Engineer: The target is a bacterial toxin-antitoxin system protein: MRTIFAEYNPQCNSIDVYTSAGYMLRIDCWEAEKDLKITPGSDCALNTLAIDEPLEYARLYLDGNLQMWVDAEDSLEL

The starting binder is a nanobody, numbered sequentially along its chain: QVQLVESGGGLVQAGGSLRLSCAVSGRTDSIKSMGWFRQAPGKEREFVAGIDWSGDITYVADSAKGRFTISRDNAKNSVYLQMDSLKPEDTALYYCAAARYSIIGVNLADYDFQYWGQGTQVTVSS

Computed backbone of the complex, before any changes:
């Protein structure tokens, strides 16, 4: 995948990834997150990731690492 | 795991029709879009048609527009490629592919699809 950039789309609750070939990949955040084991803290962190770091969110999702990322965030809680 | 199995290929005369089928099994809830690709001898694999799972939105490559139709059957977890007005240049190995995200647009690259079938041969004689 040759990505130009990614952005969070609040209308669709999605990560929209724009490729150099001129098409778009749309990752539905609700579908991506529905089976995650998450806490209020890591849920907040994940929402921030989607908005501020959409390409990293997309990479984690495509690699199957969202749950691992969430677990790491939860291990840092107070 | 997701498994894709193509069927329906064969030999047909120019002007004829074929219908390819792709049966999907395994964790089908992870699939958001599907497509058909083809590879002729000595050429790179190219996009033919795609369908987005959420809205039944379809995309067809310019070389096949007006002749090929992609559709799906949610009850059977199957995707079909109806090929009409076949030409000798349509001769290729046809692959079914699936992705875990929606793909919006045409000229899709094969590396954006995660799951692939084995391919089914279509040969169009003049």
């Amino acid at each position: 995948m040759r990505t130009i950039f990614a952005e969070y789309n609040p209308q669709c609750n999605s990560i929209d990834v724009y490729t150099s070939a001129g098409y778009m990949l749309r990752i539905d955040c609700w579908e991506a997150e529905k089976d995650l084991k998450i806490t209020p803290g890591s849920d907040c962190a994940l929402n921030t990731l989607a908005i501020d770091e959409p390409l990293e969110y997309a990479r984690l999702y495509l690699d199957g690492n969202l749950q691992m990322w969430v677990d790491a965030e939860d291990s840092l809680e107070l | 795991q997701v498994q894709l199995v193509e069927s329906g290929g064969g030999l047909v005369q120019a002007g004829g029709s074929l219908r390819l089928s792709c049966a999907v099994s395994g964790r089908t809830d992870s699939i958001k879009s599907m497509g058909w690709f083809r590879q002729a001898p000595g050429k790179e694999r190219e996009f033919v048609a795609g369908i987005d799972w959420s809205g039944d939105i379809t995309y067809v490559a310019d070389s096949a527009k007006g002749r090929f139709t992609i559709s799906r059957d949610n009850a059977k977890n199957s995707v079909y490629l109806q090929m009409d007005s076949l030409k000798p240049e349509d001769t290729a190995l046809y692959y079914c592919a699936a992705a875990r995200y929606s793909i919006i647009g045409v000229n899709l690259a094969d590396y954006d699809f995660q799951y692939w079938g084995q391919g089914t041969q279509v040969t169009v004689s003049s």

Where do they meet?

Analyst: Mainly along the target strand from Y23 to D28. The binder's CDR3 pairs backbones with target M24 and R26, and packs against Y23, L25, I27 and helical L62. Binder K32, in CDR1, forms a salt bridge with target E31. Every structure and outcome here is computed, and none is measured.

Engineer: The first variant combines R100P, I103V and G105S in CDR3. R100 hydrogen-bonds to target Y61 and L62, I103 packs on L25, and G105 grazes Y23. What is the impact on binding?

Analyst: Negative, by prediction, with no reliable pose. Proline restricts the backbone, valine shortens a packing group and serine crowds a glycine site, but their effects can't be separated.

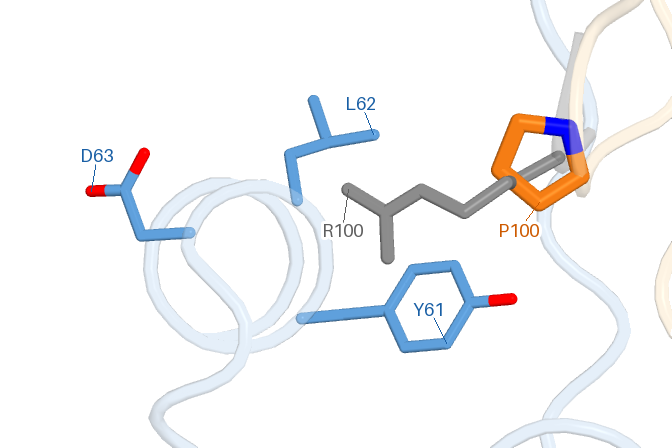
R100P laid onto the earlier pose near target Y61, L62 and D63, with the old side chain gray, the new one orange and target residues blue. Here and below, any dashes link polar atoms that lie close in one sampled model; the text counts only contacts that most of the models share.

Engineer: Binder I104 pairs backbones with target M24 and packs on M24 and R26. Weaker or stronger with I104R?

Analyst: Neither, as modelled. Arginine keeps both interactions with M24 but brings like charge near target R26. The backbone bond probably matters more than the side chain.

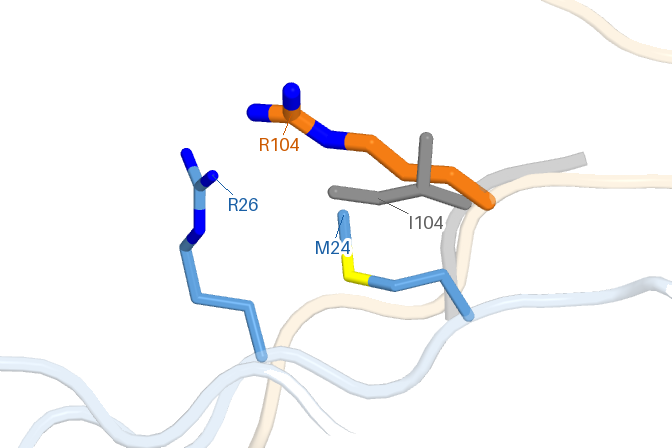
I104R beside target M24 and R26.

Engineer: Binder S102 pairs backbones with target R26. Does S102E compromise binding?

Analyst: No, it's a predicted improvement, and becomes the incumbent. Glutamate keeps the pairing and adds packing on R26. Its length and opposite charge plausibly suit that arginine, though no salt bridge appears.

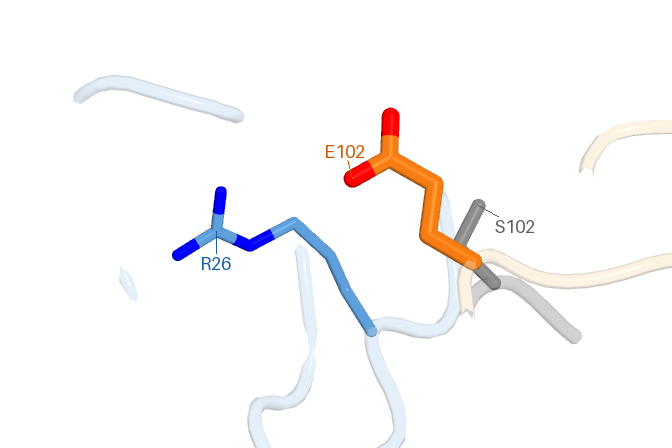
S102E beside target R26.

Engineer: In this incumbent, I104 bonds to and packs on target M24. Is binding impaired by I104F?

Analyst: No, it's expected to be preserved. The ring keeps those contacts and also reaches target R26, without evident benefit. Isoleucine stays.

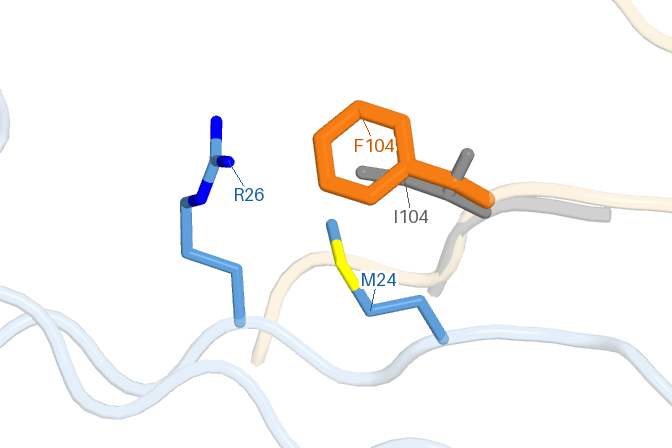
I104F beside target M24 and R26.

Engineer: Binder D112, late in CDR3, forms a salt bridge with target R2, hydrogen-bonds to Y23 and packs on Y23 and L25. What does D112V do?

Analyst: The predicted effect is strongly negative, leaving no dependable pose. Valine can't make those polar bonds, and this particular incumbent may rely on them.

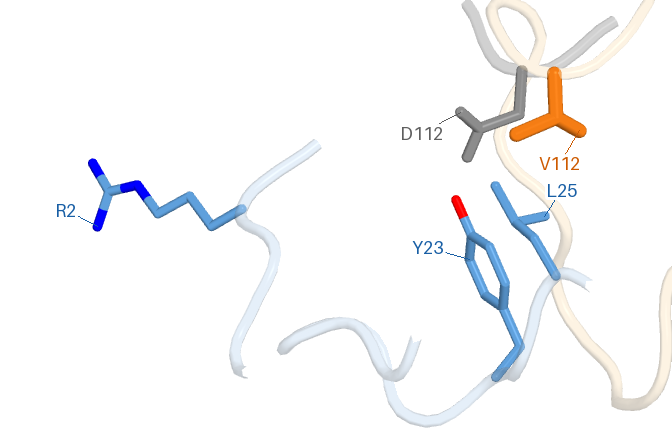
D112V near target R2, Y23 and L25.

Engineer: Binder R100 now only brushes target Y61. Weaker or stronger with R100A?

Analyst: Neither, in the prediction. Alanine brushes Y61 too, suggesting the long side chain contributes little at this stage. Arginine stays.

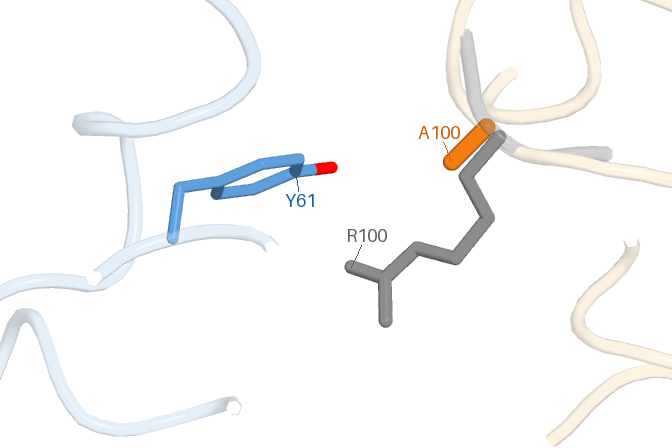
R100A beside target Y61.

Engineer: Take Y101S, I103R, G105W and L108Y together. Y101 packs on target L25, I27, Y61 and L62, I103 on Y23 and L25, and L108 on Y23, which G105 skims. Do they compromise binding?

Analyst: Yes, severely, as computed, and the pose is uncertain. Removing a ring and putting charge against a hydrophobic patch could both hurt, as could the added bulk. None is isolated.

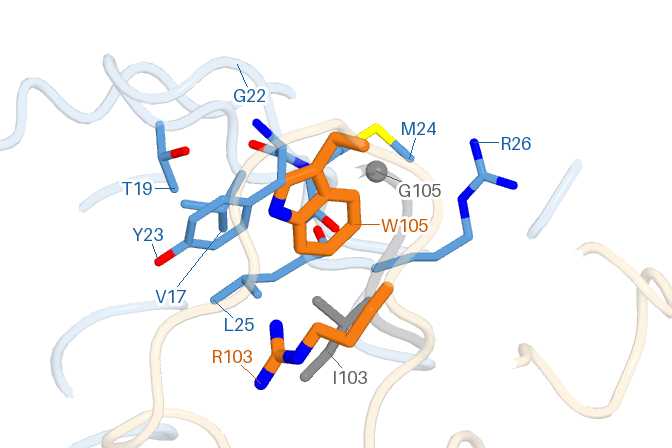
G105W and I103R laid onto the earlier pose, near target T19 and G22 through R26.

Engineer: Is binding impaired by G105R alone, given that the glycine hardly meets target Y23?

Analyst: Yes, heavily impaired in the prediction, with no trustworthy pose. Direct contacts don't explain that. The loop may need a backbone shape that glycine permits, or lack room for a side chain.

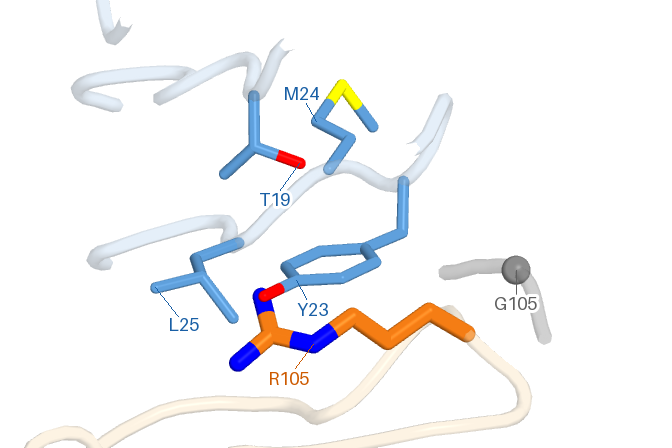
G105R near target T19, Y23, M24 and L25.

Engineer: What about G105P, at that same light contact with target Y23?

Analyst: Sharply negative, most likely, and again the model can't settle on a pose. Proline is compact and uncharged but rigid, which fits a need for glycine's backbone freedom.

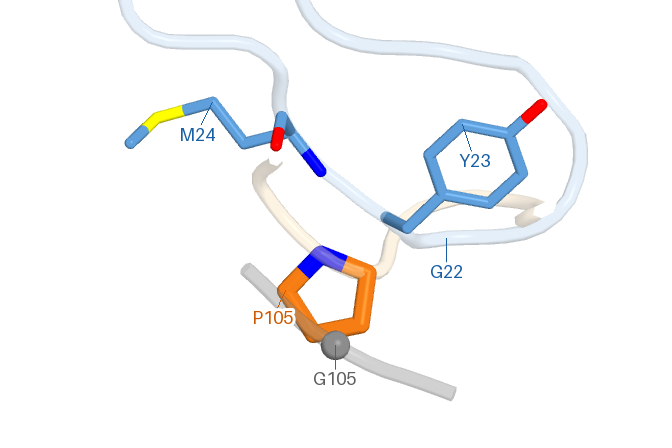
G105P laid onto the earlier pose beside target G22, Y23 and M24.

Engineer: Now I103M, G105L and D112I. I103 and D112 pack on target Y23 and L25, D112 also bonds to R2 and Y23, and G105 grazes Y23. Weaker or stronger?

Analyst: Much weaker by prediction, with no credible placement. Losing the glycine could suffice, and the aspartate's polar bonds go too, so methionine can't be judged.

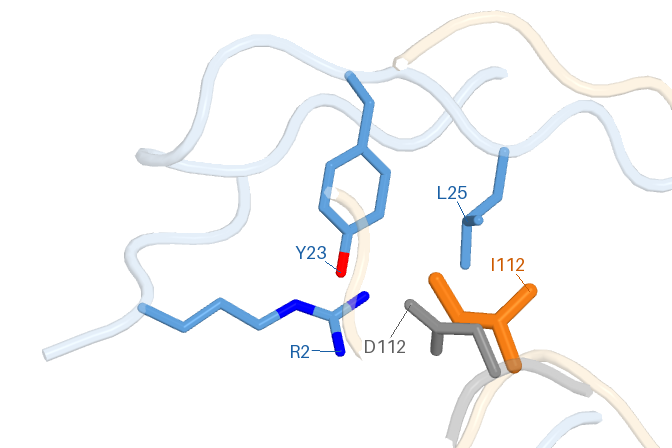
D112I laid onto the earlier pose near target R2, Y23 and L25.

Engineer: Binder L108, in CDR3, packs on target Y23. Does L108V compromise binding?

Analyst: No, it's a large predicted improvement and the new incumbent. Valine still packs on Y23, so the contacts don't explain the gain. A shorter side chain may let the loop sit more comfortably against the ring.

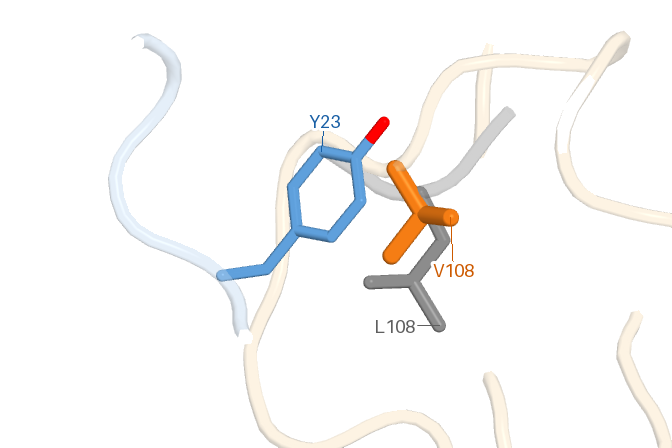
L108V beside target Y23.

Engineer: Binder E102 and I104 pair with and pack on target R26 and M24 respectively, while G105 skims Y23. Is binding impaired by E102Q, I104L and G105K together?

Analyst: Yes, greatly, as modelled, and no convincing pose emerges. Glutamine removes a charge beside R26 and leucine is conservative, but the glycine replacement clouds any verdict on either.

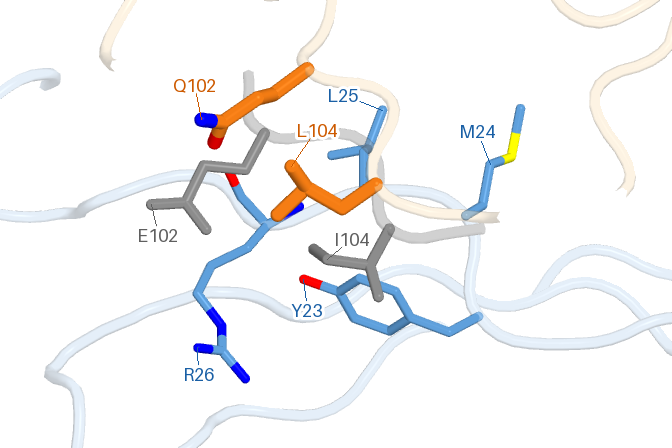
I104L and E102Q near target Y23, M24, L25 and R26.

Engineer: Consider I103L, G105H, Y111H and D112E. I103 packs on target L25, G105 brushes Y23, Y111 packs on R2, and D112 engages R2, Y23 and L25. What is their impact?

Analyst: Very negative in the prediction, without a secure pose. Glutamate retains aspartate's charge and leucine stays hydrophobic. The lost glycine is again a suspect, though the others may contribute.

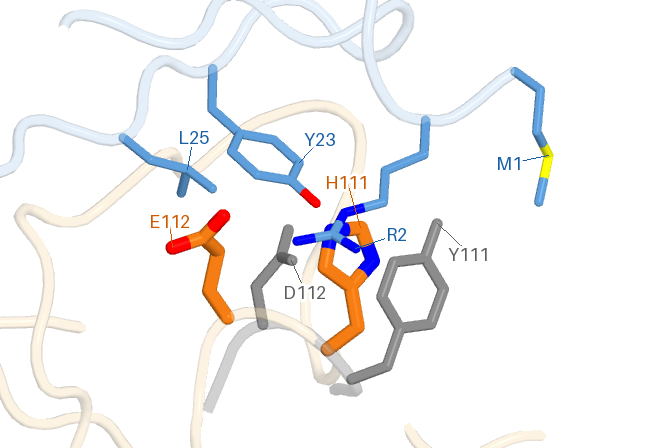
D112E and Y111H laid onto the earlier pose near target M1, R2, Y23 and L25.

Engineer: Next come K32Y, I104F and A109E. K32 packs on target E31 and forms a salt bridge with it, I104 holds M24, and A109 has a backbone hydrogen bond to Y23. Weaker or stronger?

Analyst: Predicted stronger, and all three carry forward. Y32 hydrogen-bonds to target D28 and packs on D28 and E31. E109 keeps the backbone bond and adds packing on Y23, while F104 reaches R26. Binder S30 also gains a hydrogen bond to E31. Since I104F was neutral earlier, the broader contacts at 32 or 109 are likelier causes, but neither is isolated.

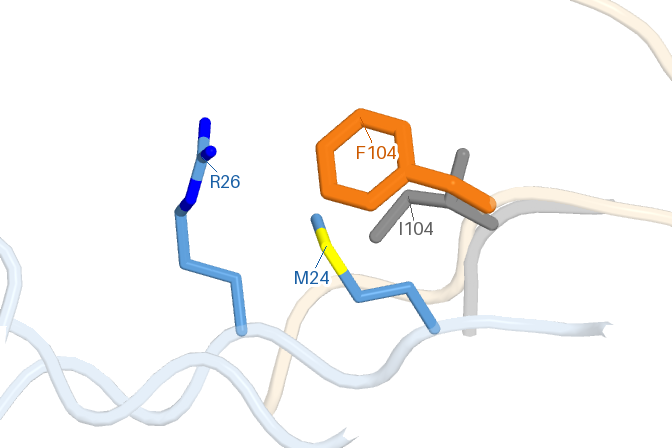
I104F beside target M24 and R26.

Engineer: Binder S30, in CDR1, hydrogen-bonds to target E31 and K34 on a helix. Does S30K compromise binding?

Analyst: Yes, it's expected to. Lysine forms salt bridges with target E31 and D35 but sits near positive K34, and binder R27 loses its bridge to D35. Those costs may cancel or outweigh the gains on this mixed-charge surface.

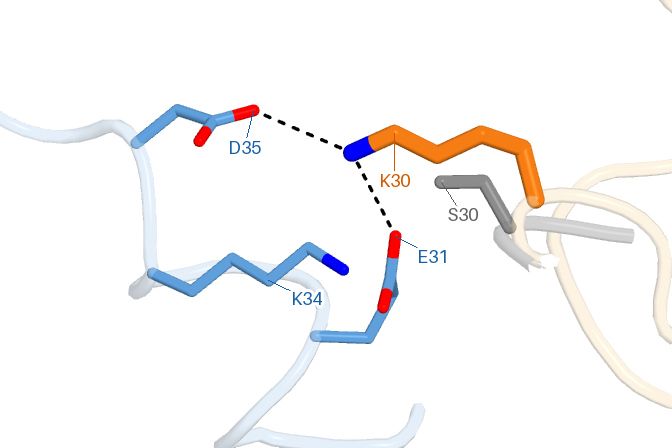
S30K near target E31, K34 and D35.

Engineer: Now D56G, F104I, Y111S and D112V. D56, in CDR2, has no stable target contact. F104 holds target M24 and packs on R26, Y111 packs on R2, and D112 bonds to Y23 and packs on Y23 and L25. Is binding impaired?

Analyst: Not at all; it's predicted to be enhanced, making this the incumbent. G56 remains uninvolved, I104 keeps M24, S111 just brushes R2, and V112 packs on Y23 and L25. Binder R100 gains a salt bridge with target E31, and E109 trades its backbone bond to Y23 for another hydrogen bond to that residue.

No single substitution earns the credit. D112V was very costly earlier, but the aspartate here already lacks its R2 salt bridge, and E109 may cover the polar role at Y23.

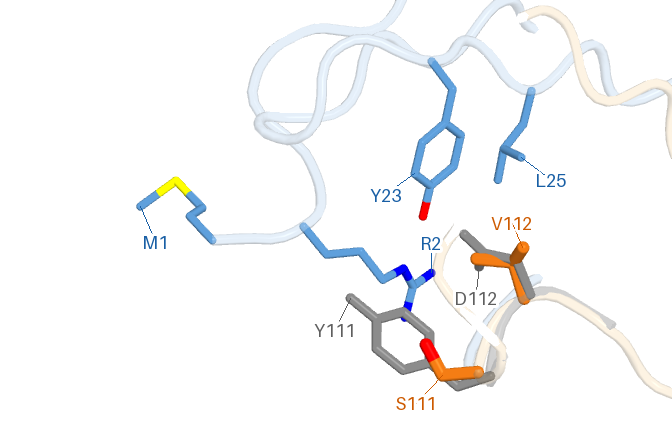
D112V and Y111S near target M1, R2, Y23 and L25.

Engineer: Binder V108 packs on target Y23. How would you describe the impact of V108F?

Analyst: Strongly negative, by prediction. Phenylalanine makes no lasting target contact. Binder R100 loses its bridge to target E31, Y101 its packing on Y61, and E102 its packing on R26. The ring probably doesn't fit and displaces the loop, consistent with valine outperforming leucine.

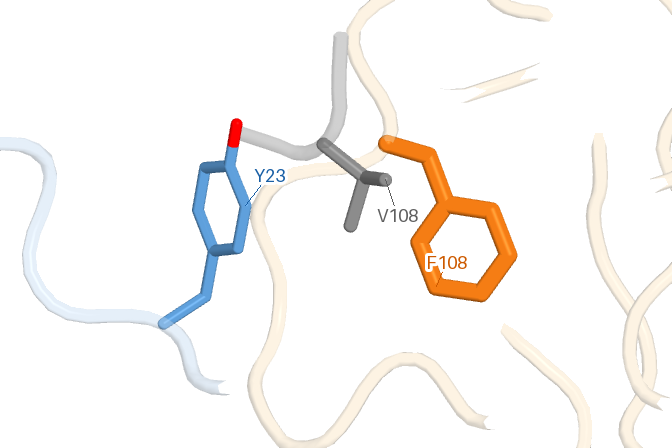
V108F near target Y23.

Engineer: Binder N107, in CDR3, lightly touches target A21 and Y23. Weaker or stronger with N107W?

Analyst: Far weaker, as computed. Tryptophan finds no consistent contact, while binder S30 loses its bonds to target E31 and K34, and R100 its bridge to E31. Such distant losses suggest the bulk shifts the binder's seating.

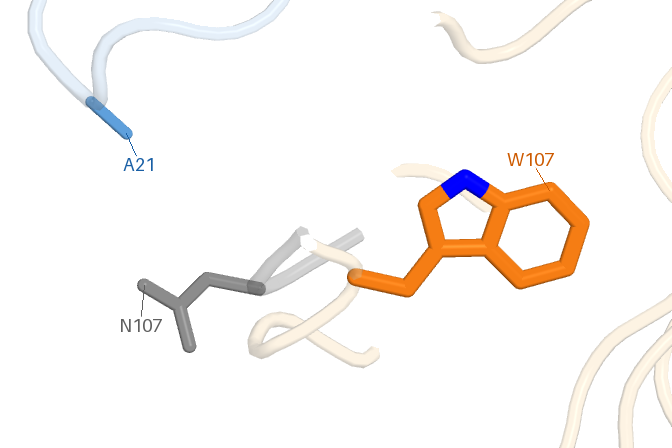
N107W near target A21.

Engineer: Binder S30 still hydrogen-bonds to target E31 and K34. Does S30R compromise binding?

Analyst: No, it's predicted to match the incumbent, so serine stays. Arginine packs on E31 and forms salt bridges with E31 and D35, but also approaches K34. Attraction and repulsion may balance. Lysine fared worse, though in a different background.

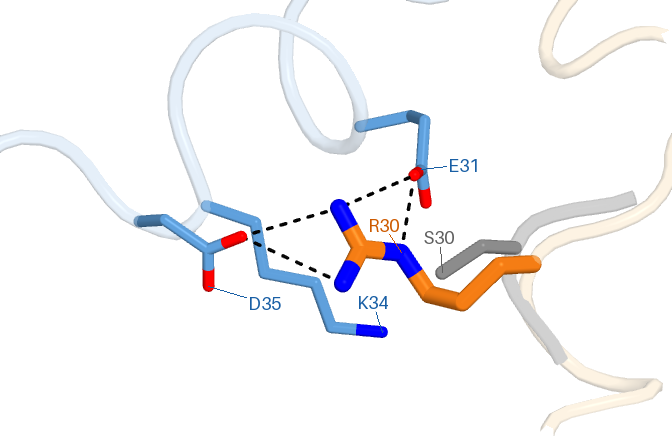
S30R near target E31, K34 and D35.

Engineer: Which design is best overall?

Analyst: The one carrying K32Y, D56G, S102E, L108V, A109E, Y111S and D112V, with isoleucine restored at 104. It has a confidently modelled interface and is predicted to bind far better than the start.

Its sequence is: QVQLVESGGGLVQAGGSLRLSCAVSGRTDSIYSMGWFRQAPGKEREFVAGIDWSGGITYVADSAKGRFTISRDNAKNSVYLQMDSLKPEDTALYYCAAARYEIIGVNVEDSVFQYWGQGTQVTVSS

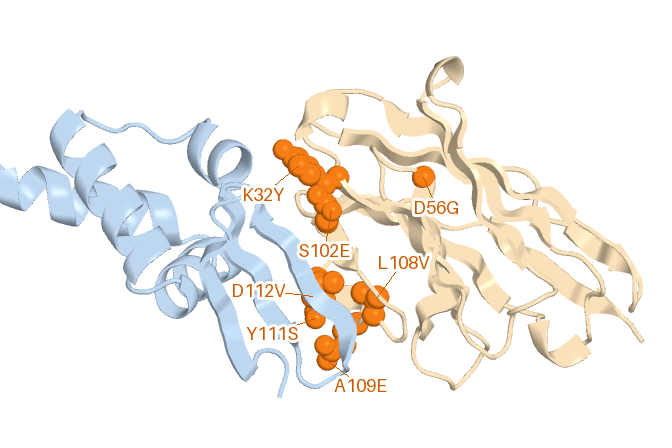
The whole final complex, with the target pale blue, the binder pale orange and side chains that differ from the start as orange spheres.

Engineer: What does this target want from a binder?

Analyst: The predictions favor a CDR3 that pairs backbones with target R26 and M24 through positions 102 and 104. Glutamate suits 102, while 104 tolerates isoleucine, phenylalanine or arginine. Binder Y101 and I103 supply hydrophobic packing, both on target L25 and Y101 also on I27, Y61 and L62, though neither is changed in isolation.

Around target Y23, they favor compact valine at 108, with E109 hydrogen-bonding nearby. Valine at 112 works only in the later background. On the charged side, the favored design places binder Y32 against target D28 and E31, and S30 between E31 and K34. Its R27, D29 and R100 form salt bridges with target D35, K34 and E31 respectively.

The predictions argue against replacing G105, against large aromatic side chains at 107 or 108, and against adding positive charge at 30, where target K34 lies close and extra salt bridges bring no net gain.